Client: Which surface of the target does the binder cover?

Consultant: A mostly helical face of a Chloroflexota glutamyl-tRNA amidotransferase, where hydrophobic patches lie among charged side chains.

Client: The target sequence is: MLAKDEPRKAALRMLTAAIKNADIEAGSELTEGDLLVVVQRQVKQRRESIEEFRKGGRDDLAEREEAELEAFAGYLPKEADRGEISEAAHLTIKETGASGPRDIGKVMPLLIKQFQGRADGRVISEIVRELLG

The starting minibinder, 93 residues long, is: RSEFEEAIEKMSELDKLIAIFYLDEADELVDILVRAIERGDPEEIKEAREDLAEFLKQALKYLKKVGRNYGLDDSVVEVYIYRRVARRAYRRQ

The two are predicted to dock like this:
């Protein structure tokens, strides 16, 4: 058995805690989409911490956070790129009959649900606005 | 803490994410309207007001539907949203 347990154990503890907290708060059974949102929120928080540590000259802490994030890599769904989001947005705009920027609220819930946390809602909305405008 | 805010805490993580989209976008459209009012351009004010009104219609449709799953009366959702808009506009002045 390989001796790479500490970062993997830390990643598993973080994932377990995030899932447990989401279960307690939801009060109902978590869907796969709910779990993905929780995990992606944790990933975003780690990336923000890495940037802050580097800005503060704390590369040692940044490297620790990166190791924990990398240990997550095998358990995370692949983040959607802008091309994937744009393609889905085109289709959803057609399906909803959305015709202009004022229809963004008809489109966004469907896309947020489709990506299930694999994309930041602000990135999705930026692309949708480009397509509707 | 309002009845609407208590319901949001009980929502699924996906429902929370969508609700947050509607609340954040409403806040942004209010800010745009307030800035248009400060600039005093009647056409900008008219456009910003219509954008906000149409978006709130979409937001209320979704948030009422979800809120019913968590026991909220439609009027609780309406009151919360319109109060949020009013408070945001007041603070930005």
């Amino acid at each position: 058995m390989l001796a790479k347990d500490e970062p993997r154990k830390a990643a598993l503890r973080m994932l377990t805690a995030a899932i447990k907290n989401a279960d307690i708060e939801a009060g109902s059974e978590l869907t796969e989409g709910d779990l993905l949102v929780v995990v992606q929120r944790q990933v975003k928080q780690r990336r923000e911490s890495i940037e802050e540590f580097r800005k503060g000259g704390r590369d040692d802490l940044a490297e620790r956070e990166e190791a924990e994030l990398e240990a997550f890599a095998g358990y995370l769904p692949k983040e959607a790129d802008r091309g994937e989001i744009s393609e889905a947005a085109h289709l959803t705009i057609k399906e909803t009959g959305a015709s202009g920027p004022r229809d963004i609220g008809k489109v966004m819930p469907l896309l947020i649900k489709q990506f299930q946390g694999r994309a930041d809602g602000r990135v999705i909305s930026e692309i949708v606005r480009e397509l509707l405008g | 803490r309002s009845e609407f805010e208590e319901a949001i805490e009980k929502m699924s993580e996906l429902d929370k994410l969508i609700a947050i989209f509607y609340l954040d976008e409403a806040d942004e459209l209010v800010d745009i309207l307030v800035r248009a009012i400060e600039r005093g351009d009647p056409e900008e004010i008219k456009e910003a007001r219509e954008d906000l009104a149409e978006f709130l219609k979409q937001a209320l449709k979704y948030l009422k539907k979800v809120g019913r799953n968590y026991g909220l009366d439609d009027s609780v959702v309406e009151v919360y949203i319109y109060r949020r808009v009013a408070r945001r506009a007041y603070r930005r002045q």

How do they meet?

Consultant: The binder's second helix crosses target V37, P109 and I112, while its third presents acidic residues to target R102. Every structure here is a computed model, and every outcome a prediction rather than a measurement. Each candidate is compared with the template, the best design so far.

Client: What happens with E13S?

Consultant: Predicted affinity is far lower. Binder E13 lies against target D34, V37 and V38 and forms a salt bridge with R41. Serine offers neither that reach nor that charge, though the model finds no reliable pose to confirm the cause.

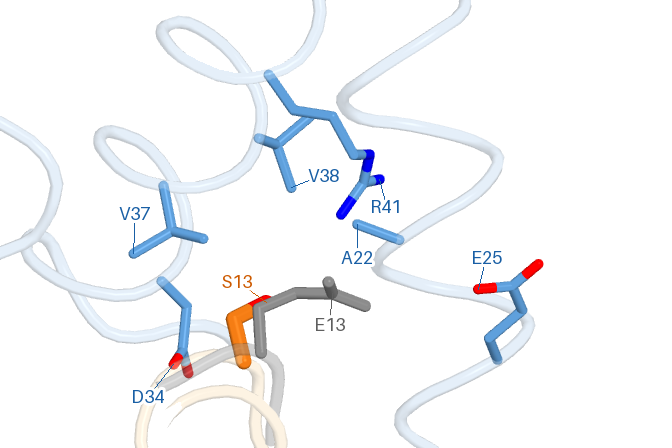
E13S overlaid on the template's pose near target V37 and R41, with the old side chain gray, the new one orange and target residues blue. Here and below, any dashes link polar atoms that lie close in one sampled model; the discussion ignores those that don't recur across predictions.

Client: And L14G with L17F?

Consultant: The pair ranks far worse, with no dependable placement. Both leucines touch target I112, and binder L17 also meets V37. Glycine removes a side chain and phenylalanine adds bulk, so either could spoil the fit.

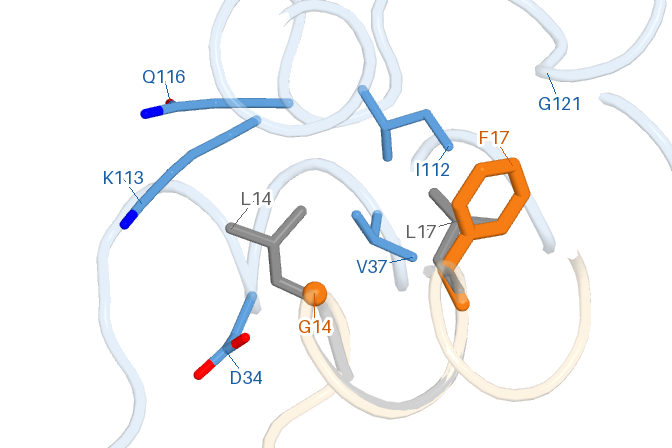
L14G and L17F overlaid on the template's pose near target V37, I112 and K113.

Client: What about E13D?

Consultant: It ranks about the same, so the template stays. The shorter aspartate only grazes target R41 and loses glutamate's other contacts. Those contacts therefore look dispensable, which leaves serine's result unexplained.

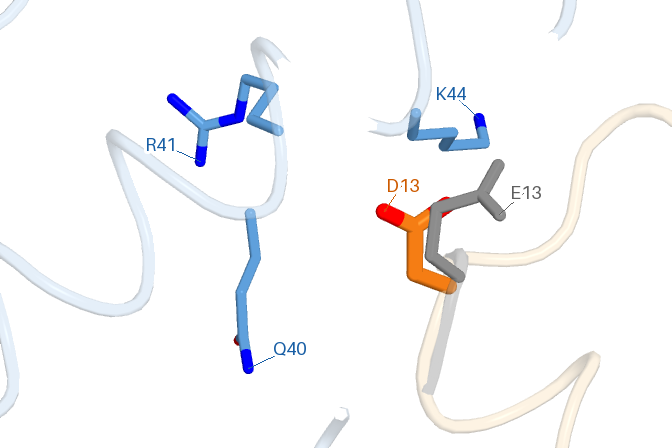
E13D near target Q40, R41 and K44, with the old binder laid onto the new pose.

Client: How do E13P and D73E fare?

Consultant: Predicted affinity is higher, and this becomes the template. Proline gives up the bridge to target R41 but nestles against L30, D34, V37 and V38. Its nonpolar ring plausibly suits that patch and removes a charge near target E25. Binder position 73, in a loop, makes no lasting contact before or after, but its share cannot be separated.

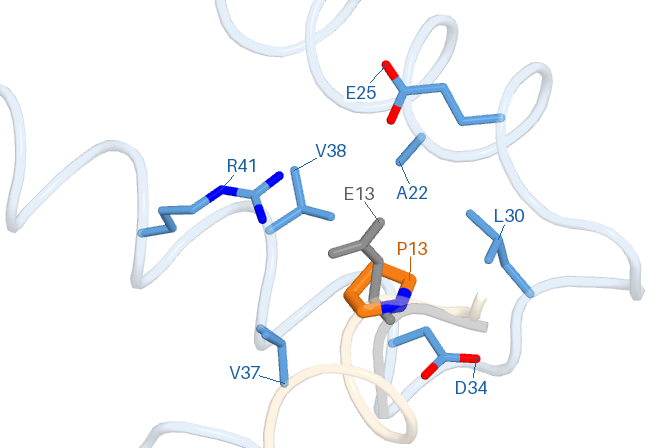
E13P beside target L30, D34, V37 and V38.

Client: What do L17M and Q58D do?

Consultant: They make binding far less likely, by the model, and no convincing pose emerges. Methionine changes the shape facing target V37 and I112. Aspartate replaces a glutamine that hydrogen-bonds to the backbone of target R102 and G105. Either could be responsible.

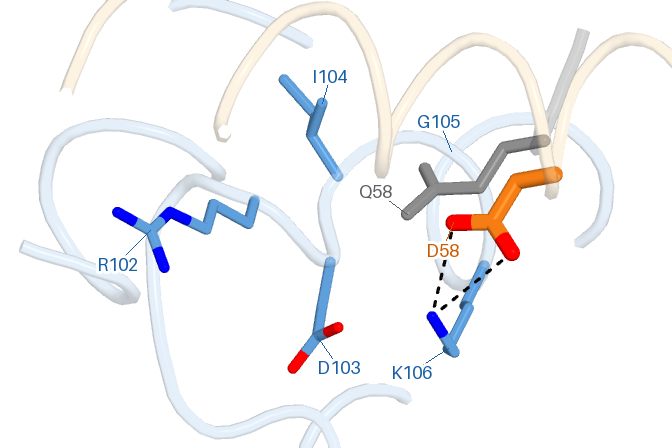
Q58D beside target R102 through K106.

Client: And L17D with D24E?

Consultant: This candidate is expected to be a stronger binder, and both substitutions carry forward. Binder position 17 trades packing on target V37 and I112 for a salt bridge with R41, perhaps restoring the pairing lost with E13P. Neither acid at position 24 holds a steady contact here. Binder L14 also gains target Q116, while binder S12 and I18 let go of target D34 and K113 respectively.

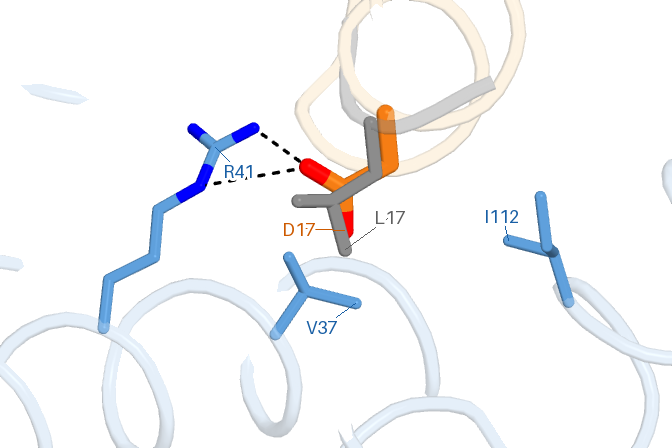
L17D with target V37, R41 and I112.

Client: What follows from D17F and E47D?

Consultant: They are predicted to destabilize the complex greatly, leaving no trustworthy pose. Phenylalanine cannot form the salt bridge with target R41, and the shorter acid at 47 may reach target R102 less easily. Both candidates carrying F17 rank poorly, but neither isolates it.

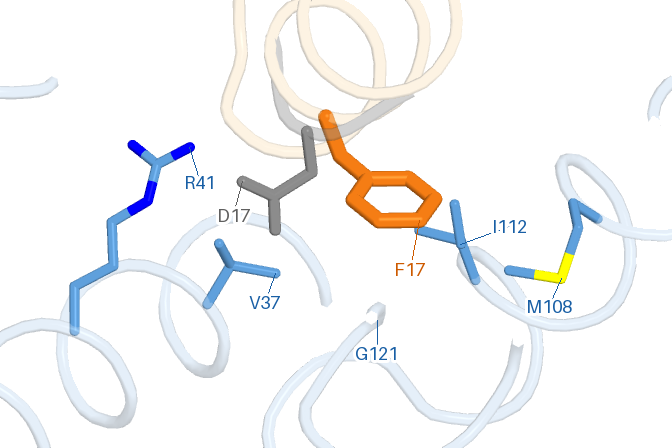
D17F overlaid on the template's pose near target V37, R41 and I112.

Client: How about Y22D and Y62L?

Consultant: Predicted affinity drops sharply, and the binder's placement becomes uncertain. Both tyrosines rest on target P109, and binder Y22 also hydrogen-bonds to the backbone of target G105. Aromatic rings stack well on proline, so losing both may strip that patch of its cover.

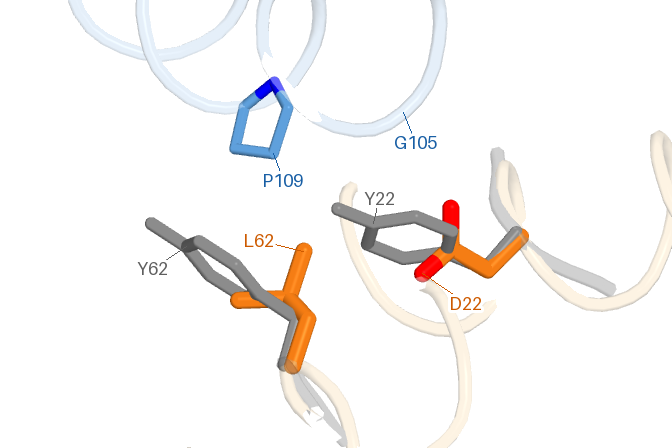
Y22D and Y62L overlaid on the template's pose beside target G105 and P109.

Client: What does L14E do?

Consultant: It ranks worse. Leucine touches target I112, K113 and Q116, with a backbone hydrogen bond to D34, whereas glutamate keeps only K113. Binder P13 loses much of its packing too. A charge probably sits badly between the target's hydrophobic I112 and acidic D34.

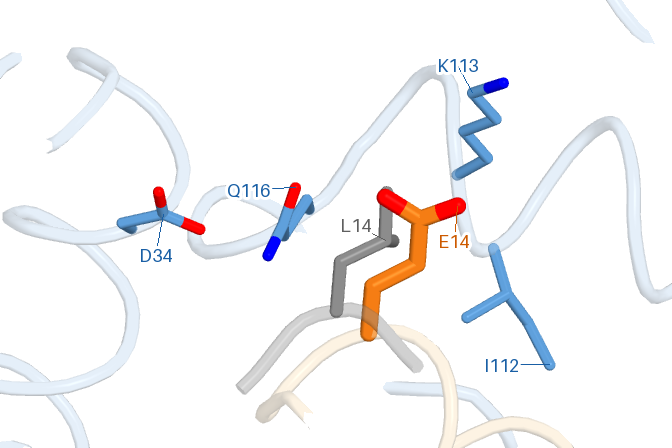
L14E among target D34, I112, K113 and Q116.

Client: And P13E with K16Y?

Consultant: The model makes this pair far less likely to bind and cannot place it reliably. It removes proline's fit against target L30, V37 and V38, and a lysine that brushes target E25. The starting design accommodates E13, so the tyrosine or the changed surroundings may matter.

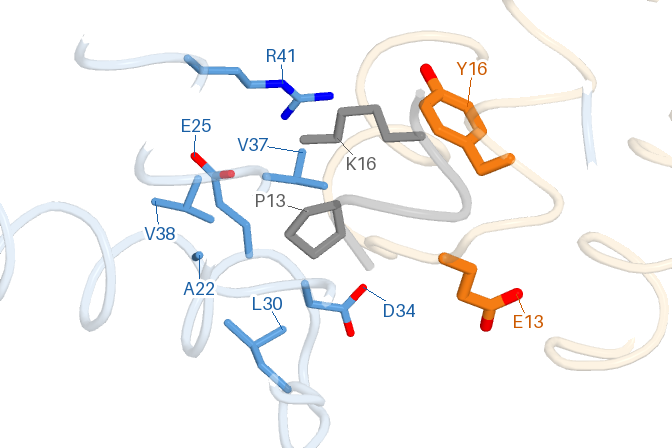
P13E and K16Y overlaid on the template's pose near target E25, L30, V37 and V38.

Client: What about L14T?

Consultant: Predicted affinity is essentially unchanged, and leucine stays. Threonine loses target I112 but adds hydrogen bonds to D34 and Q116, while binder I18 regains target K113. Polar contacts seem to compensate for the lost packing.

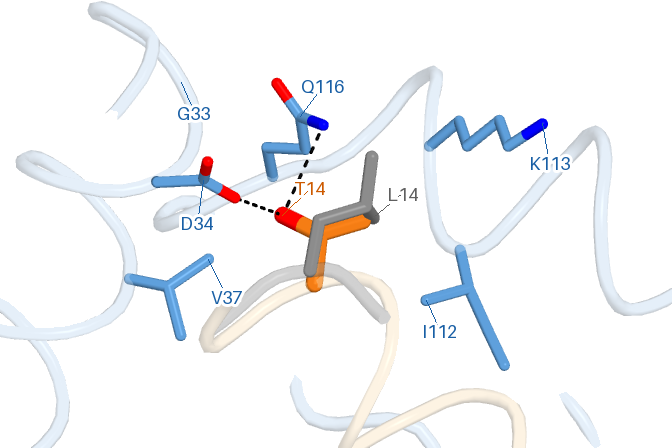
L14T among target D34, I112, K113 and Q116.

Client: And L14Y?

Consultant: It is expected to be a much weaker binder. Tyrosine keeps all of leucine's partners, while binder F21 shifts from target I112 to I104. The ring may crowd the site, but the contacts alone do not explain so large a drop.

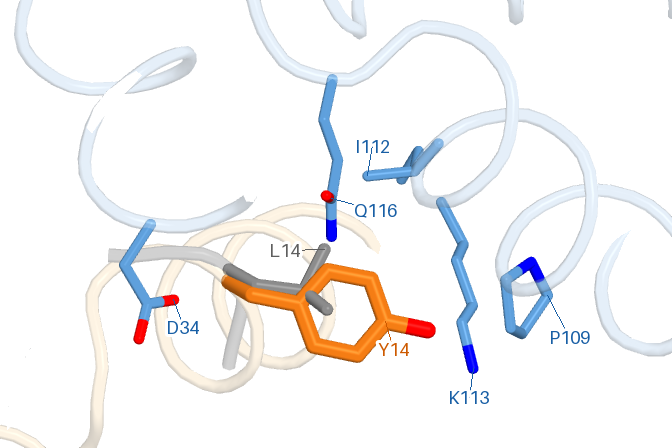
L14Y with target D34, I112, K113 and Q116.

Client: How do E47K and F55G compare?

Consultant: Together they rank worse. Lysine replaces the salt bridge to target R102 with a glancing contact between like charges. Glycine loses phenylalanine's packing on target I104 and may loosen the helix, while binder Q58 parts from target K106. Any of these could contribute.

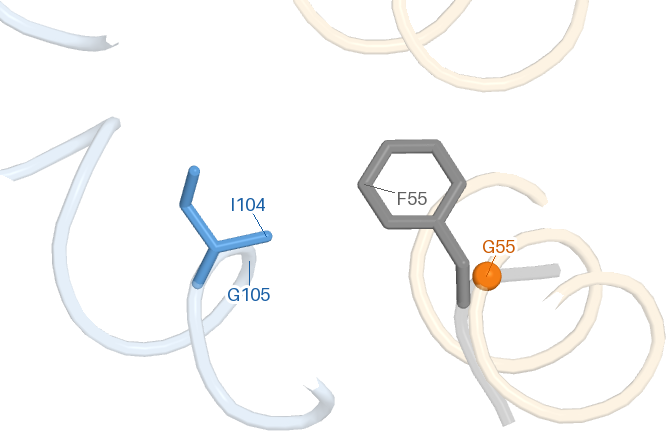
F55G beside target I104 and G105.

Client: What happens with I20L?

Consultant: The ranking holds level, and the template is kept. Neither side chain touches the target consistently, so this conservative substitution has little to alter.

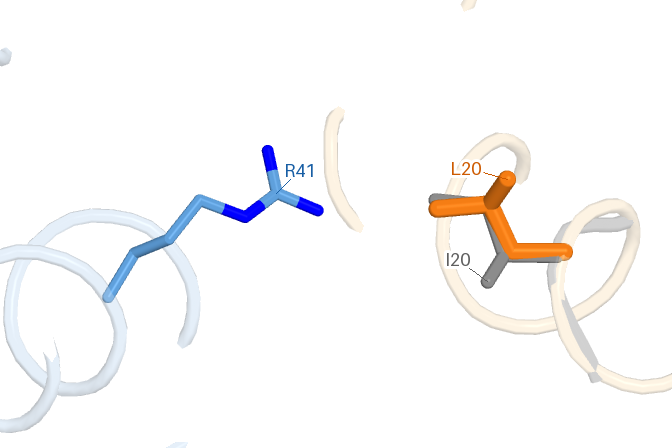
I20L with target R41.

Client: And L14F?

Consultant: Predicted affinity is much lower, with no credible pose. Leucine's place against target I112, K113 and Q116 now has to take a ring. Alongside L14Y, this suggests that aromatic bulk fits poorly here.

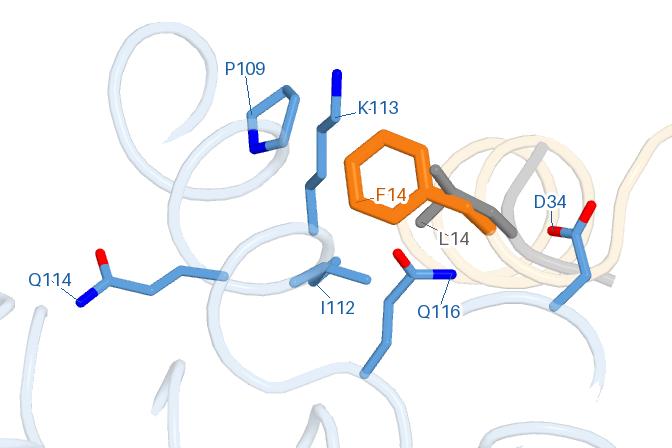
L14F overlaid on the template's pose near target I112, K113 and Q116.

Client: What about E47W with E54L?

Consultant: That candidate ranks far worse. Both new side chains touch target R102, but the salt bridge from position 47 is gone. Binder Q58 also loses target K106, and binder Y62 loses target P109. Nonpolar contact seems a poor replacement for acids around this arginine, even though E54L removes a like charge near target D103.

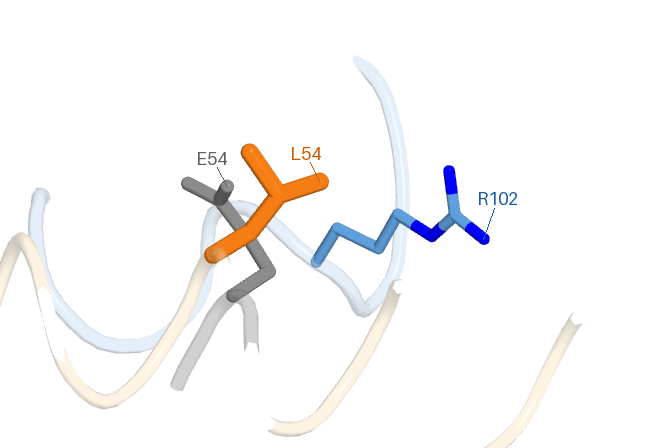
E54L beside target R102.

Client: How does L29F fare?

Consultant: It is predicted to stabilize the complex and becomes the template. Leucine makes no steady contact, whereas phenylalanine reaches target P101, R102 and I104. Binder F21 and E25 also settle against target I104, though binder Y62 leaves target P109. The larger ring appears to extend the hydrophobic interface onto this loop, and here the gain belongs to a single substitution.

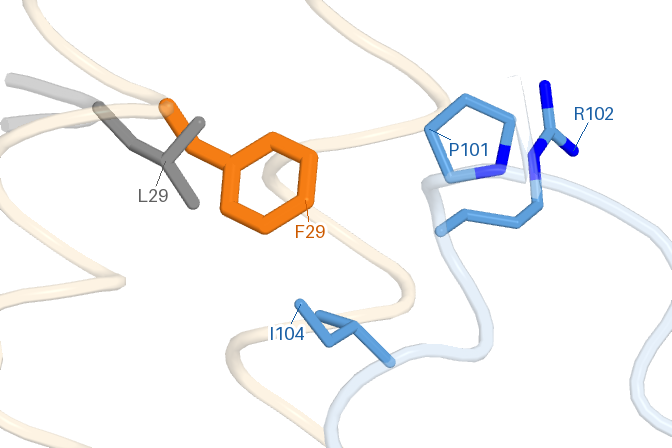
L29F with target P101, R102 and I104.

Client: What do E25D and Q58D give?

Consultant: Predicted affinity stays about level, so neither is kept. Binder D25 retains the salt bridge to target R129 but loses I104. Binder D58 exchanges glutamine's backbone hydrogen bonds for a salt bridge with target K106, which binder E54 now also pairs with. Tolerance of Q58D here casts suspicion on L17M in the earlier pair, although the template differs.

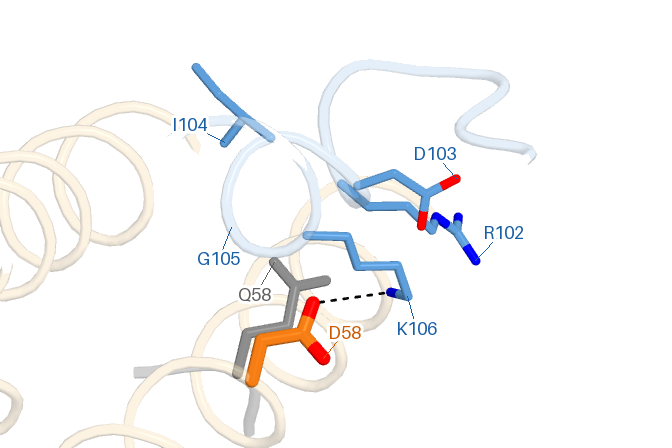
Q58D alongside target R102, G105 and K106.

Client: And Y22F with E47Q?

Consultant: They are about as likely to bind as the template, by the model, and are not adopted. Phenylalanine still covers target G105 and P109 without the hydrogen bond, suggesting that the ring matters more than the hydroxyl. Binder position 47 only skims target R102 in this template, with either side chain.

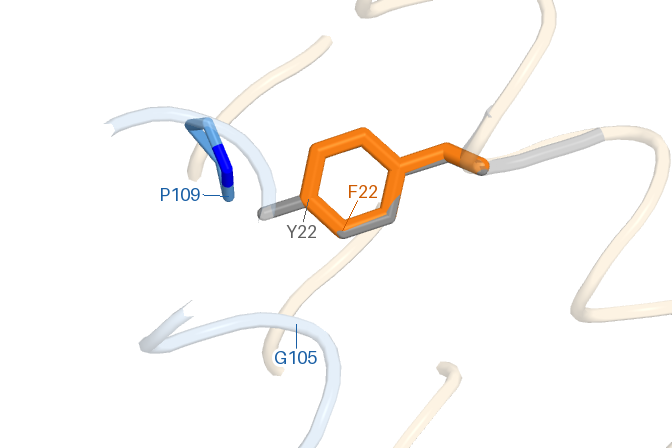
Y22F with target G105 and P109.

Client: Which design is best overall?

Consultant: The one carrying E13P, L17D, D24E, L29F and D73E, which ranks far better than the start and has a confidently modelled interface. In its final model, binder E24 pairs with target R122 and binder K16 with target E25. Binder D17 shows no steady contact there, so its bridge to target R41 is uncertain.

Its sequence is: RSEFEEAIEKMSPLDKDIAIFYLEEADEFVDILVRAIERGDPEEIKEAREDLAEFLKQALKYLKKVGRNYGLEDSVVEVYIYRRVARRAYRRQ

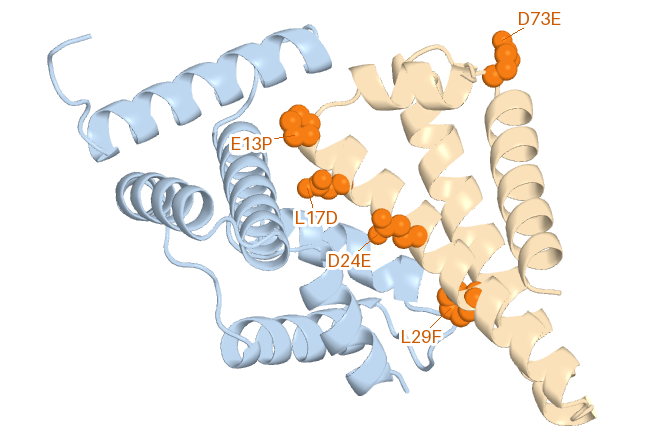
The final complex, with the target pale blue, the binder pale orange and side chains differing from the start as orange spheres.

Client: So what does this target want from a binder?

Consultant: The predictions favor a hydrophobic center bordered by acids. Binder I18, F21 and a ring at 22 cover target G105, M108, P109 and I112, while F29 and F55 meet target I104. Proline suits position 13, against the target's valines, and leucine or threonine suits 14. Binder E50 and D51 pair with target R102, an acid at 25 with R129, and E24 with R122. Position 58 can offer hydrogen bonds or a salt bridge near target K106.

The predictions disfavor serine at 13 and aromatics or glutamate at 14. On the less certain evidence of paired substitutions, they also argue against phenylalanine or methionine at 17, glycine at 14 or 55, losing both rings at 22 and 62, and swapping the acids around target R102 for hydrophobic or positive side chains.